Biochemist: The target is a DUF1499 domain-containing protein from Oleidesulfovibrio alaskensis: MATLPAGGNCTSVKGGLMVSPRRILTFILLMAAATACSAAPPQESSMLPQCPDRPNCVSSLQQGTSHAVPPMALHGTTEAAMETAEQILRQMGAASVSKTENGIHAVFRSRIFGFKDDMHIVADSSQGLLHIRSASRTGYYDFGVNRRRALDFAARYADATRRP

The starting nanobody, numbered sequentially along its chain, is: QVQLQESGGGLVQAGGSLRLSCAASGRTSSITNMGWFRQAPGKEREFVAAVDFILDKTYNADSVKGRFTISRDNAKNTVSLQMNSLKPEDTAVYYCAAITYDARTREFTAYWGQGTQVTVSS

Here is the predicted structure of the unmutated complex.
Amino acid sequence: MATLPAGGNCTSVKGGLMVSPRRILTFILLMAAATACSAAPPQESSMLPQCPDRPNCVSSLQQGTSHAVPPMALHGTTEAAMETAEQILRQMGAASVSKTENGIHAVFRSRIFGFKDDMHIVADSSQGLLHIRSASRTGYYDFGVNRRRALDFAARYADATRRP
Amino acid sequence: QVQLQESGGGLVQAGGSLRLSCAASGRTSSITNMGWFRQAPGKEREFVAAVDFILDKTYNADSVKGRFTISRDNAKNTVSLQMNSLKPEDTAVYYCAAITYDARTREFTAYWGQGTQVTVSS
Repeated sequence: MATLPAGGNCTSVKGGLMVSPRRILTFILLMAAATACSAAPPQESSMLPQCPDRPNCVSSLQQGTSHAVPPMALHGTTEAAMETAEQILRQMGAASVSKTENGIHAVFRSRIFGFKDDMHIVADSSQGLLHIRSASRTGYYDFGVNRRRALDFAARYADATRRP
Repeated sequence: QVQLQESGGGLVQAGGSLRLSCAASGRTSSITNMGWFRQAPGKEREFVAAVDFILDKTYNADSVKGRFTISRDNAKNTVSLQMNSLKPEDTAVYYCAAITYDARTREFTAYWGQGTQVTVSS
């Protein structure tokens, strides 16, 4: 799916591609002066760091890559979503959970390897989304644990926000 | 609740081949992944290769890509590691690992074998 977290607003052609990855080269050449604008991520490096080239990291901000997981629809206010996310992360057995204004960070500990895994969820209220990244701090292969944990969170969030 | 038994290790000359096997027994129906790690003397245990049983996808460490092939024997919950073009730096104890997932509790558990020695002489 090509709807990347592109700025979209400087639209070349639909934001670039319906729009997409081949754009870097053409984009720069065509817009010699004007084009730096939309490709710049938000100041935070984007909202979440990119996954390194290892299979123990997934991110909803890296669509079209092997790291991809879907983002979630944001329901209600950012504050409500962070409260719901906190409840879910504690139910999933996070060893620690820390909230900020528009994000939440959980640490999970694997009894198996003693590894710590980080899950980050941030709200993008301008697009009505929650983005998620789940990654091991060390090692290379995590047996799919980070992907399954991210999908489990998403399923729980969808369930919690569809119920009356 | 899962026991793993490795076999197939031994001594081989550089350039040679070995095939390791790991058989799982016990409550094997919940295994979602199996794979191999290795540990050389004085070094930390490192990932070698794995099969994700759910995605039907394999993974290899960069140091063994093109030389080692992991495969699954569907009839026995057994994974094998074909190791070709062996080098002295492949000398290590090779450990099998399996991951189970319990959908009711949503918990992952890892099980480890006791290891099998592979020695590659030059």

Structural biologist: Every structure and binding outcome here is computed rather than measured.

Biochemist: Is it correct to say that T32R/A110G outperforms the starting design?

Structural biologist: No, predicted performance is on par, so the start remains the running best. In CDR1, T32 rests against the target's R148, and arginine puts a like charge there. In CDR3, A110 packs on the target's I112, while glycine only grazes I112 and F113. The pose shifts, and the binder's I99 replaces F37 against the target's F113, which may compensate.

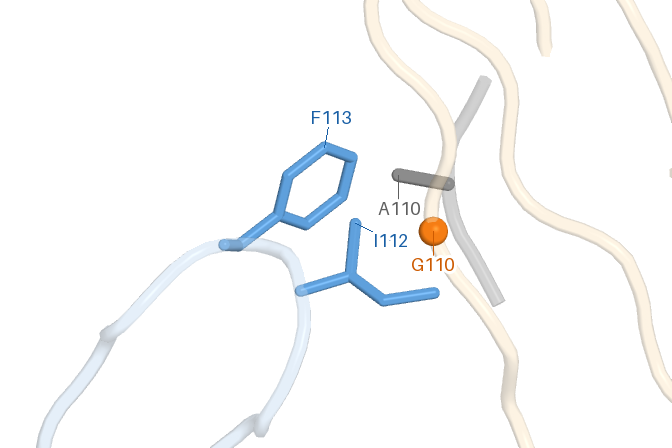
A110G beside the target's I112 and F113, with the old side chain gray, the new one orange and target residues blue. Throughout, dashed lines are the polar contacts of just the one model drawn; the discussion ignores those that don't recur across predictions.

Biochemist: What is F108G/T109I likely to do to binding?

Structural biologist: Likely nothing, by the prediction, and neither swap is kept. These CDR3 swaps remove F108's packing on the target's V145 and R148 and T109's faint touch on I112. The binder repositions, with neither new residue holding a contact. The contacts don't explain why losing the ring costs so little.

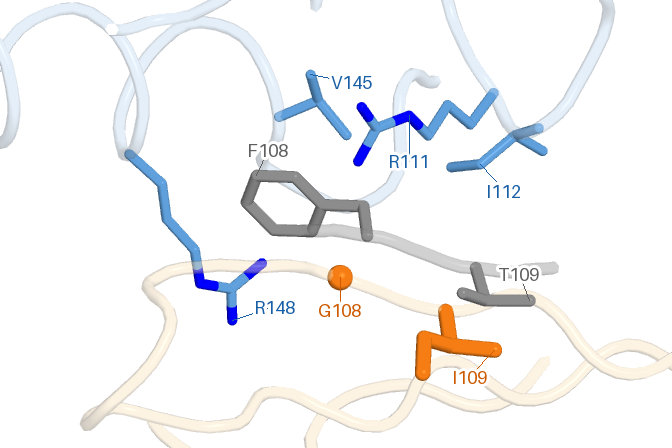
F108G/T109I with the target's R111, I112, V145 and R148.

Biochemist: Does F108L give the target a stronger partner than the running best?

Structural biologist: Yes, a stronger predicted partner, and it becomes the running best. Leucine preserves the hydrophobic packing on the target's V145 and R148, while the binder's Y59 gains contact with the target's Y140. The smaller side chain may let the binder settle differently, though such similar contacts explain little.

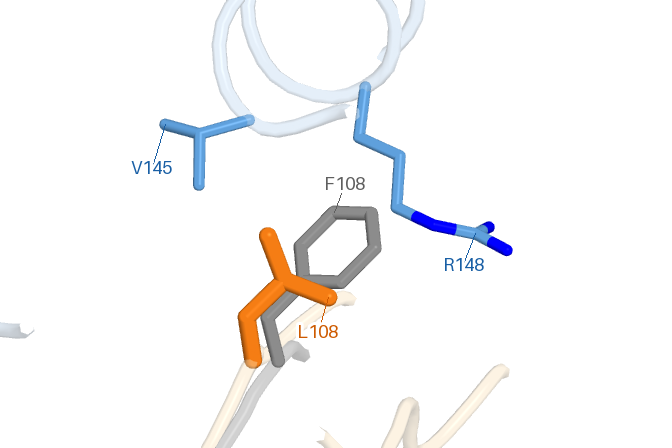
F108L by the target's V145 and R148, with the old binder laid onto the new pose.

Biochemist: Does Y101Q weaken or strengthen binding?

Structural biologist: Neither; predicted binding is steady, and we keep tyrosine. This CDR3 ring lies against the target's R148, which glutamine hardly reaches. In the shifted pose, the binder's N33 gains a hydrogen bond to R148. That may offset the binder's R106 losing its salt bridge to D152, and Y59 leaving Y140.

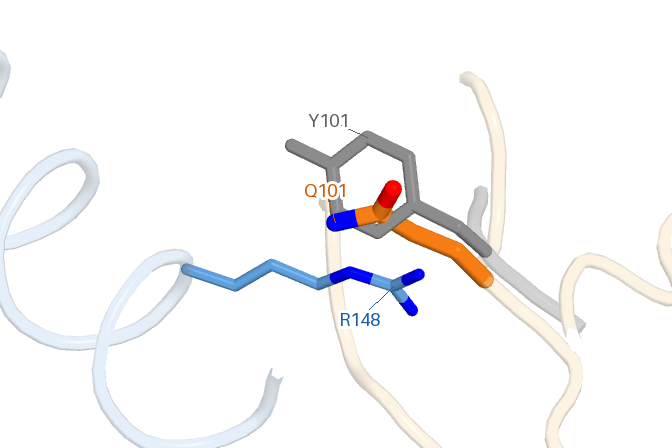
Y101Q next to the target's R148.

Biochemist: Which better describes N33I/R106D, a stronger binder than the running best or a weaker one?

Structural biologist: A far weaker one in the prediction, with no reliable pose, so it is dropped. N33 in CDR1 hydrogen-bonds to the target's Y141 and packs on F143, and isoleucine's side chain cannot make that bond. R106 in CDR3 pairs with the target's D152, which aspartate might repel. Either swap could be responsible.

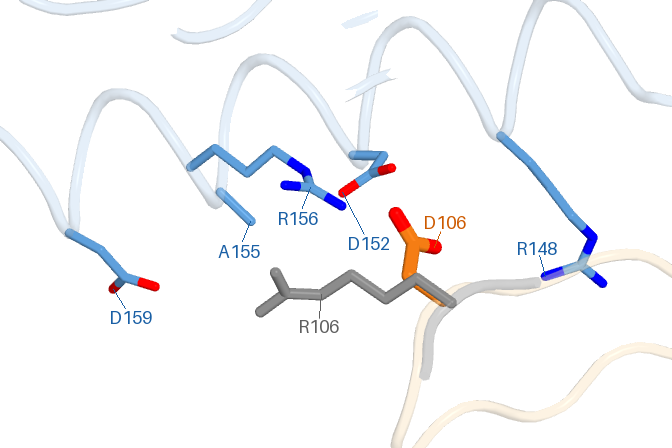
R106D laid onto the earlier pose, near the target's R148, D152 and R156.

Biochemist: Should I be worried about what D52I/I99N does to binding?

Structural biologist: Yes, binding is predicted to worsen sharply, and the running best stands. D52 in CDR2 only brushes the target's Y141, whereas I99 in CDR3 nestles against I112 and F143. A polar asparagine plausibly suits that greasy patch poorly, but the variant has no trustworthy pose, and D52I may contribute too.

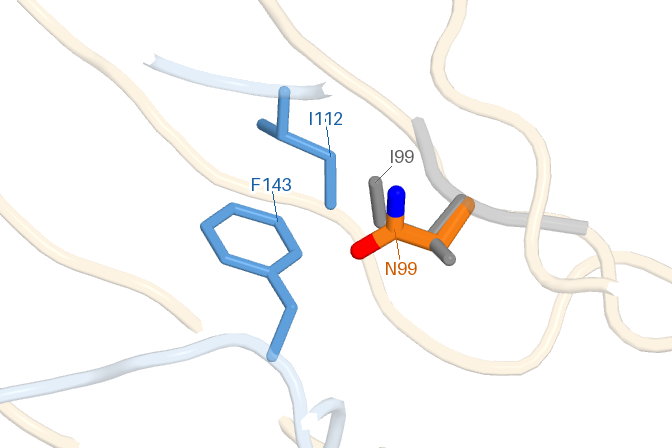
I99N laid onto the earlier pose, beside the target's I112 and F143.

Biochemist: Would it be fair to say R106K outperforms the running best?

Structural biologist: No, it is modelled as on par, so arginine stays. Lysine retains the salt bridge to the target's D152, without arginine's packing there or its closeness to the positive R156. The binder's Y59 also loses Y140. Either positive side chain seems to serve about equally.

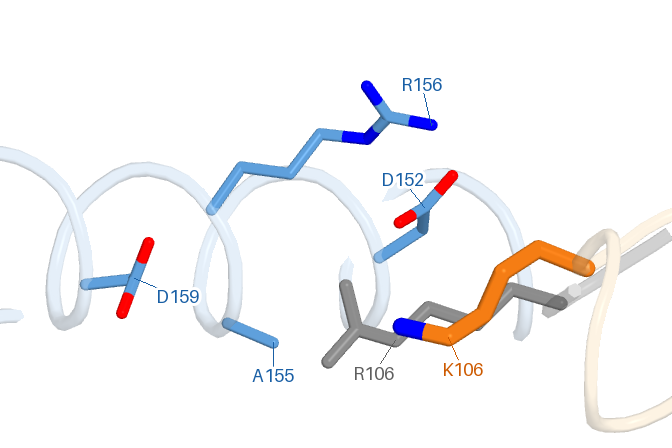
R106K with the target's D152, A155, R156 and D159.

Biochemist: What should N33K/D52Y do to binding?

Structural biologist: It is expected to diminish it greatly, and is set aside. The binder's N33 and D52 both sit by the target's Y141, the first hydrogen-bonding and the second just touching. Larger side chains could crowd that spot, but no dependable pose emerges to show it or to separate the swaps.

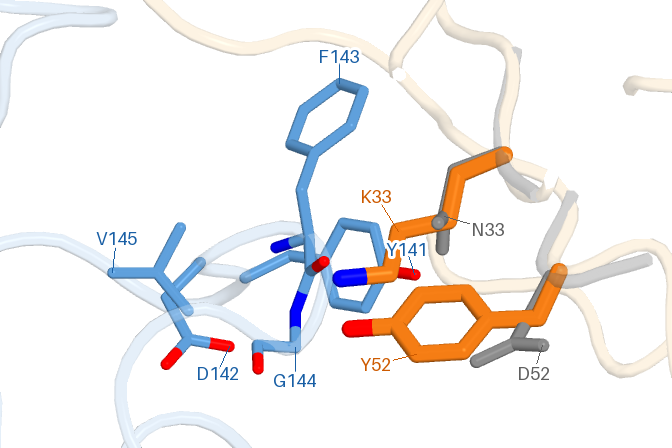
N33K/D52Y laid onto the earlier pose, along the target's Y141 to V145.

Biochemist: Could you check whether Y59R makes a stronger partner?

Structural biologist: It makes a weaker predicted partner, so tyrosine stays. This CDR2 ring packs against the target's P55, Y140 and Y141. A flexible, charged arginine probably replaces that ring-on-ring packing poorly, although its own placement is uncertain.

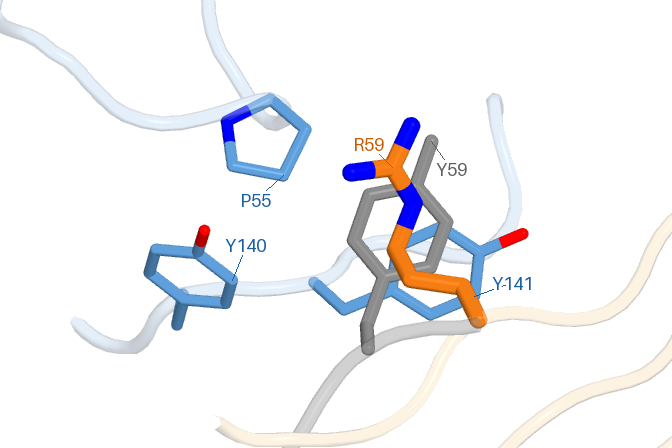
Y59R with the target's P55, Y140 and Y141.

Biochemist: Is binding weakened or strengthened by I54T/A103P?

Structural biologist: Neither; computed binding holds steady, and we move on without them. I54 in CDR2 and A103 in CDR3 have no lasting target contact in this pose. Threonine just brushes the target's R148, proline stays clear, and the binder's Y59 loses Y140. There seems to be little at stake here.

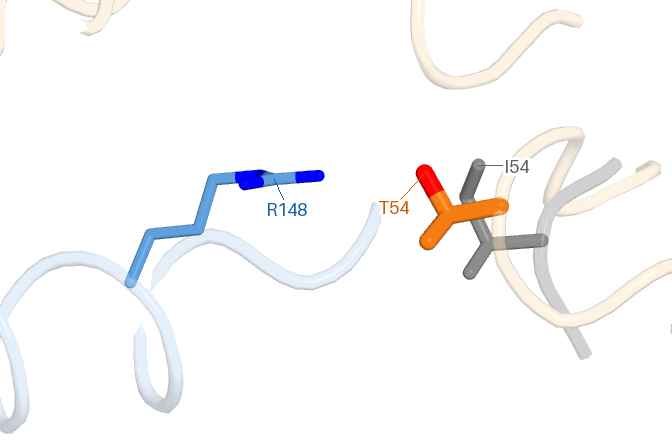
I54T near the target's R148.

Biochemist: Is T32D/R106T a stronger or a weaker binder than the running best?

Structural biologist: A stronger one, as predicted, and both swaps carry forward. Where T32 barely reaches the target's R148, aspartate forms a salt bridge. T106 gives up arginine's bridge to D152 but escapes the like charge of R156. It packs on the target's M92 and R149, hydrogen-bonds to M92's backbone, and uses its own backbone to bond to R149.

The pose moves too. The binder's N33 adds packing on Y141 and a bond to F143's backbone, and F47 reaches F143, while I99 leaves I112, L108 leaves R148 and W112 leaves F113. Better charge matching is a plausible reason, but neither swap can take the credit alone.

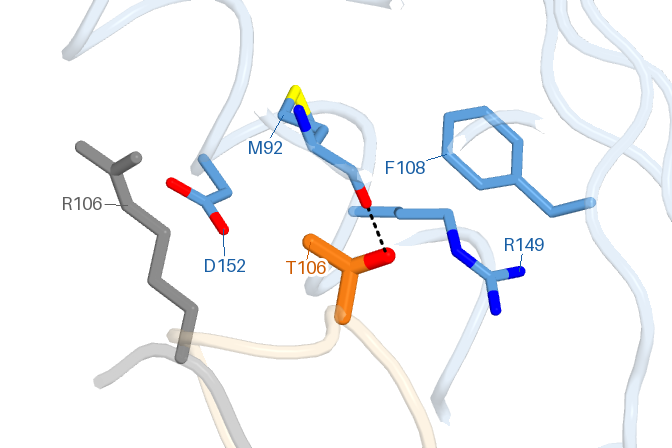
R106T by the target's M92, R149 and D152, with the old binder laid onto the new pose.

Biochemist: Do I need to worry about Y101N/A103G?

Structural biologist: Yes, predicted binding worsens, so both are discarded. The binder's Y101 now packs on the target's V145, R148 and R149 and hydrogen-bonds to D152; asparagine only skims R148. A103's backbone bond to the target's R156 disappears with glycine, and the binder's T106 loses its bonds to M92 and R149. A shorter side chain and a more flexible loop may together loosen CDR3's hold on the helical surface.

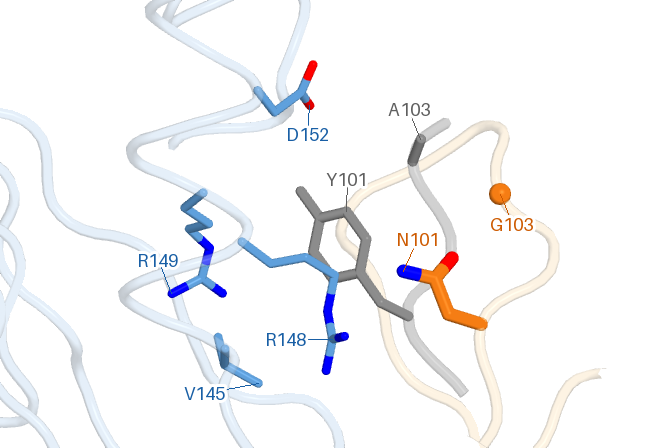
Y101N/A103G with the target's V145, R148, R149 and D152.

Biochemist: Is it correct that L55I/L108F outperforms the running best?

Structural biologist: Correct, by a large predicted margin, and it becomes the running best. In CDR2, L55 has no stable contact, whereas isoleucine packs on the target's S66 and R147. L108 lies against the target's I112, F113, F143 and V145; the restored phenylalanine sits on V145 and R148.

As the pose shifts, the binder's D52 trades a hydrogen bond to Y141 for a salt bridge to R147. Its framework residues F37 and F47 gain Y141 and Y140, releasing F113 and F143. Leucine does better at 108 in the earlier setting, so the gain may come from I55 or from the combination.

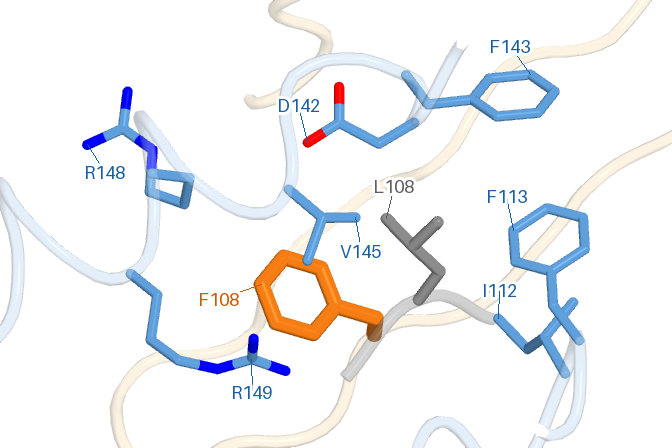
L108F amid the target's I112, F113, F143, V145 and R148.

Biochemist: What is the likely effect of I54V/I55N?

Structural biologist: A large predicted drop in binding, so the isoleucines stay. Both pack on the target's R147, and I55 also meets S66. Valine merely grazes R148, and asparagine finds no steady partner. The pose shifts, and the binder loses D52's bridge to R147 and K57's contact with S66. The isoleucines may hold CDR2 against the nonpolar stem of that arginine.

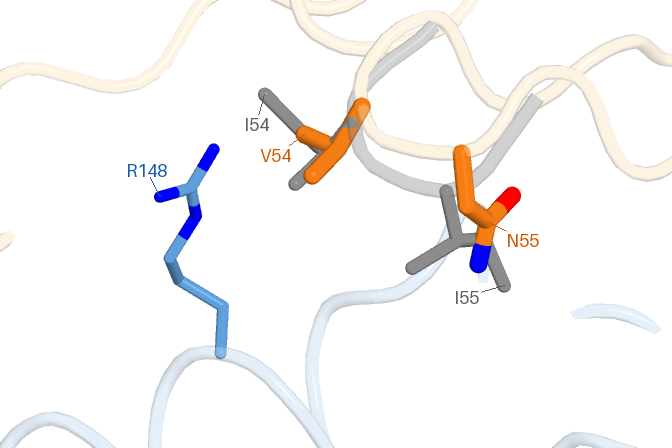
I54V/I55N near the target's R148, with the old binder laid onto the new pose.

Biochemist: Does the target get a stronger partner in D32Y/A98V?

Structural biologist: No, a weaker one by the prediction, and it isn't kept. Tyrosine packs on the target's R148 but cannot replace aspartate's salt bridge. At 98 in CDR3, both alanine and valine scarcely touch the target's F143. The binder's I55 also slips off S66. The lost charge pair is the likelier cause, though it isn't isolated.

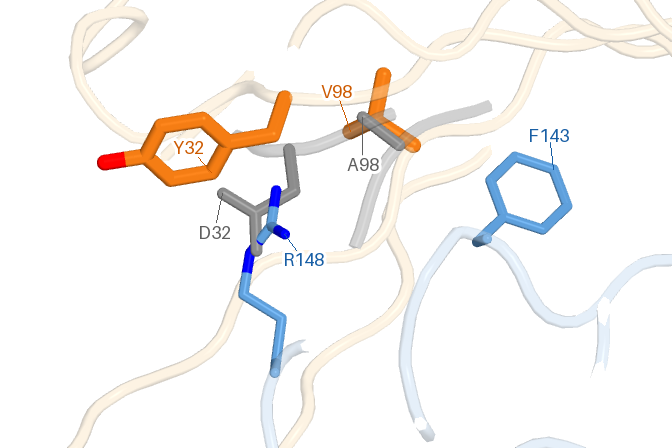
D32Y/A98V with the target's F143 and R148.

Biochemist: Does I55Y/K57N weaken or strengthen binding?

Structural biologist: It weakens predicted binding greatly, leaving the running best in place. Tyrosine keeps the target's R147 and reaches L151 but loses S66, and asparagine gives up K57's packing on S66 as well. The binder's I54 moves from R147 to R148, F37 leaves Y141, and I99 leaves F113. Unseating CDR2 from S66 may disturb the wider fit.

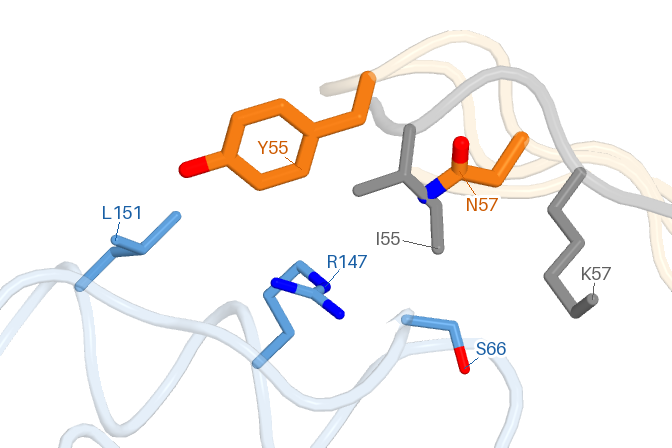
I55Y/K57N with the target's S66, R147 and L151.

Biochemist: Which describes D32K/N33D better, stronger or weaker?

Structural biologist: Far weaker in the model, so neither is adopted. Lysine loses D32's bridge to the target's R148 and holds no contact. D33 still bonds to the target's Y141 and packs on F143, but loses the bond to F143's backbone, perhaps because aspartate lacks asparagine's donor group. The binder's D52 and I54 also let go of R147. Charge reversal may matter, but T32R/A110G is tolerated in the starting design, so a positive charge at 32 isn't always costly.

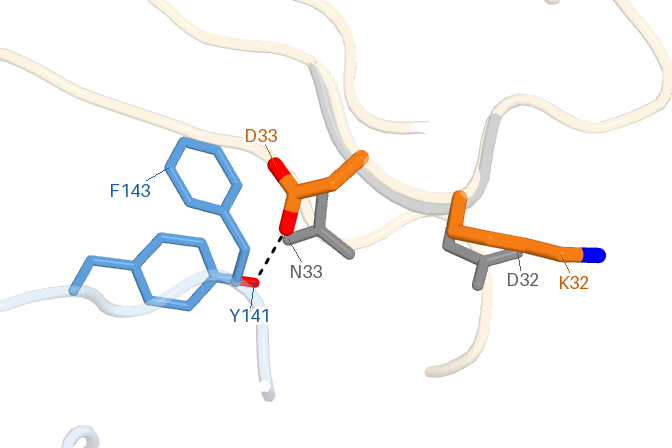
D32K/N33D by the target's Y141 and F143, with the old binder laid onto the new pose.

Biochemist: Which design is best overall?

Structural biologist: The one carrying T32D/L55I/R106T, with 108 back to phenylalanine. It is predicted to bind far better than the start, with a confidently modelled interface: QVQLQESGGGLVQAGGSLRLSCAASGRTSSIDNMGWFRQAPGKEREFVAAVDFIIDKTYNADSVKGRFTISRDNAKNTVSLQMNSLKPEDTAVYYCAAITYDARTTEFTAYWGQGTQVTVSS

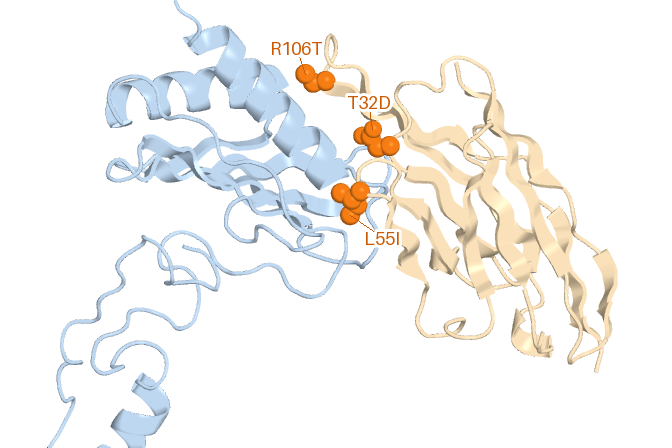
The final complex, with the target pale blue, the binder pale orange and side chains that differ from the start as orange spheres.

Biochemist: What does this target want from a binder?

Structural biologist: The predictions favor hydrophobic cover for its loops. The binder's F37, F47, A50, A97 and I99 cover the target's F113, Y140, Y141 and F143, with an aromatic Y59 on P55 and a compact, polar N33 bonding to Y141 and F143's backbone.

They also favor acids facing the target's arginines: D32 at R148, D52 at R147 and E107 at R111. In CDR2, isoleucines at 54 and 55 pack on R147, with I55 and K57 against S66. In CDR3, Y101 and F108 lie on the helix bearing R148, A103's backbone bonds to R156, and a small hydroxyl side chain at 106 reaches M92.

The predictions argue against arginine at 59 and, on evidence from paired swaps, against replacing N33, D32 or D52, making 99 polar, or disturbing CDR2's packing. Positions 101 and 108 tolerate smaller residues in early poses, so a swap is best judged afresh whenever the binder shifts.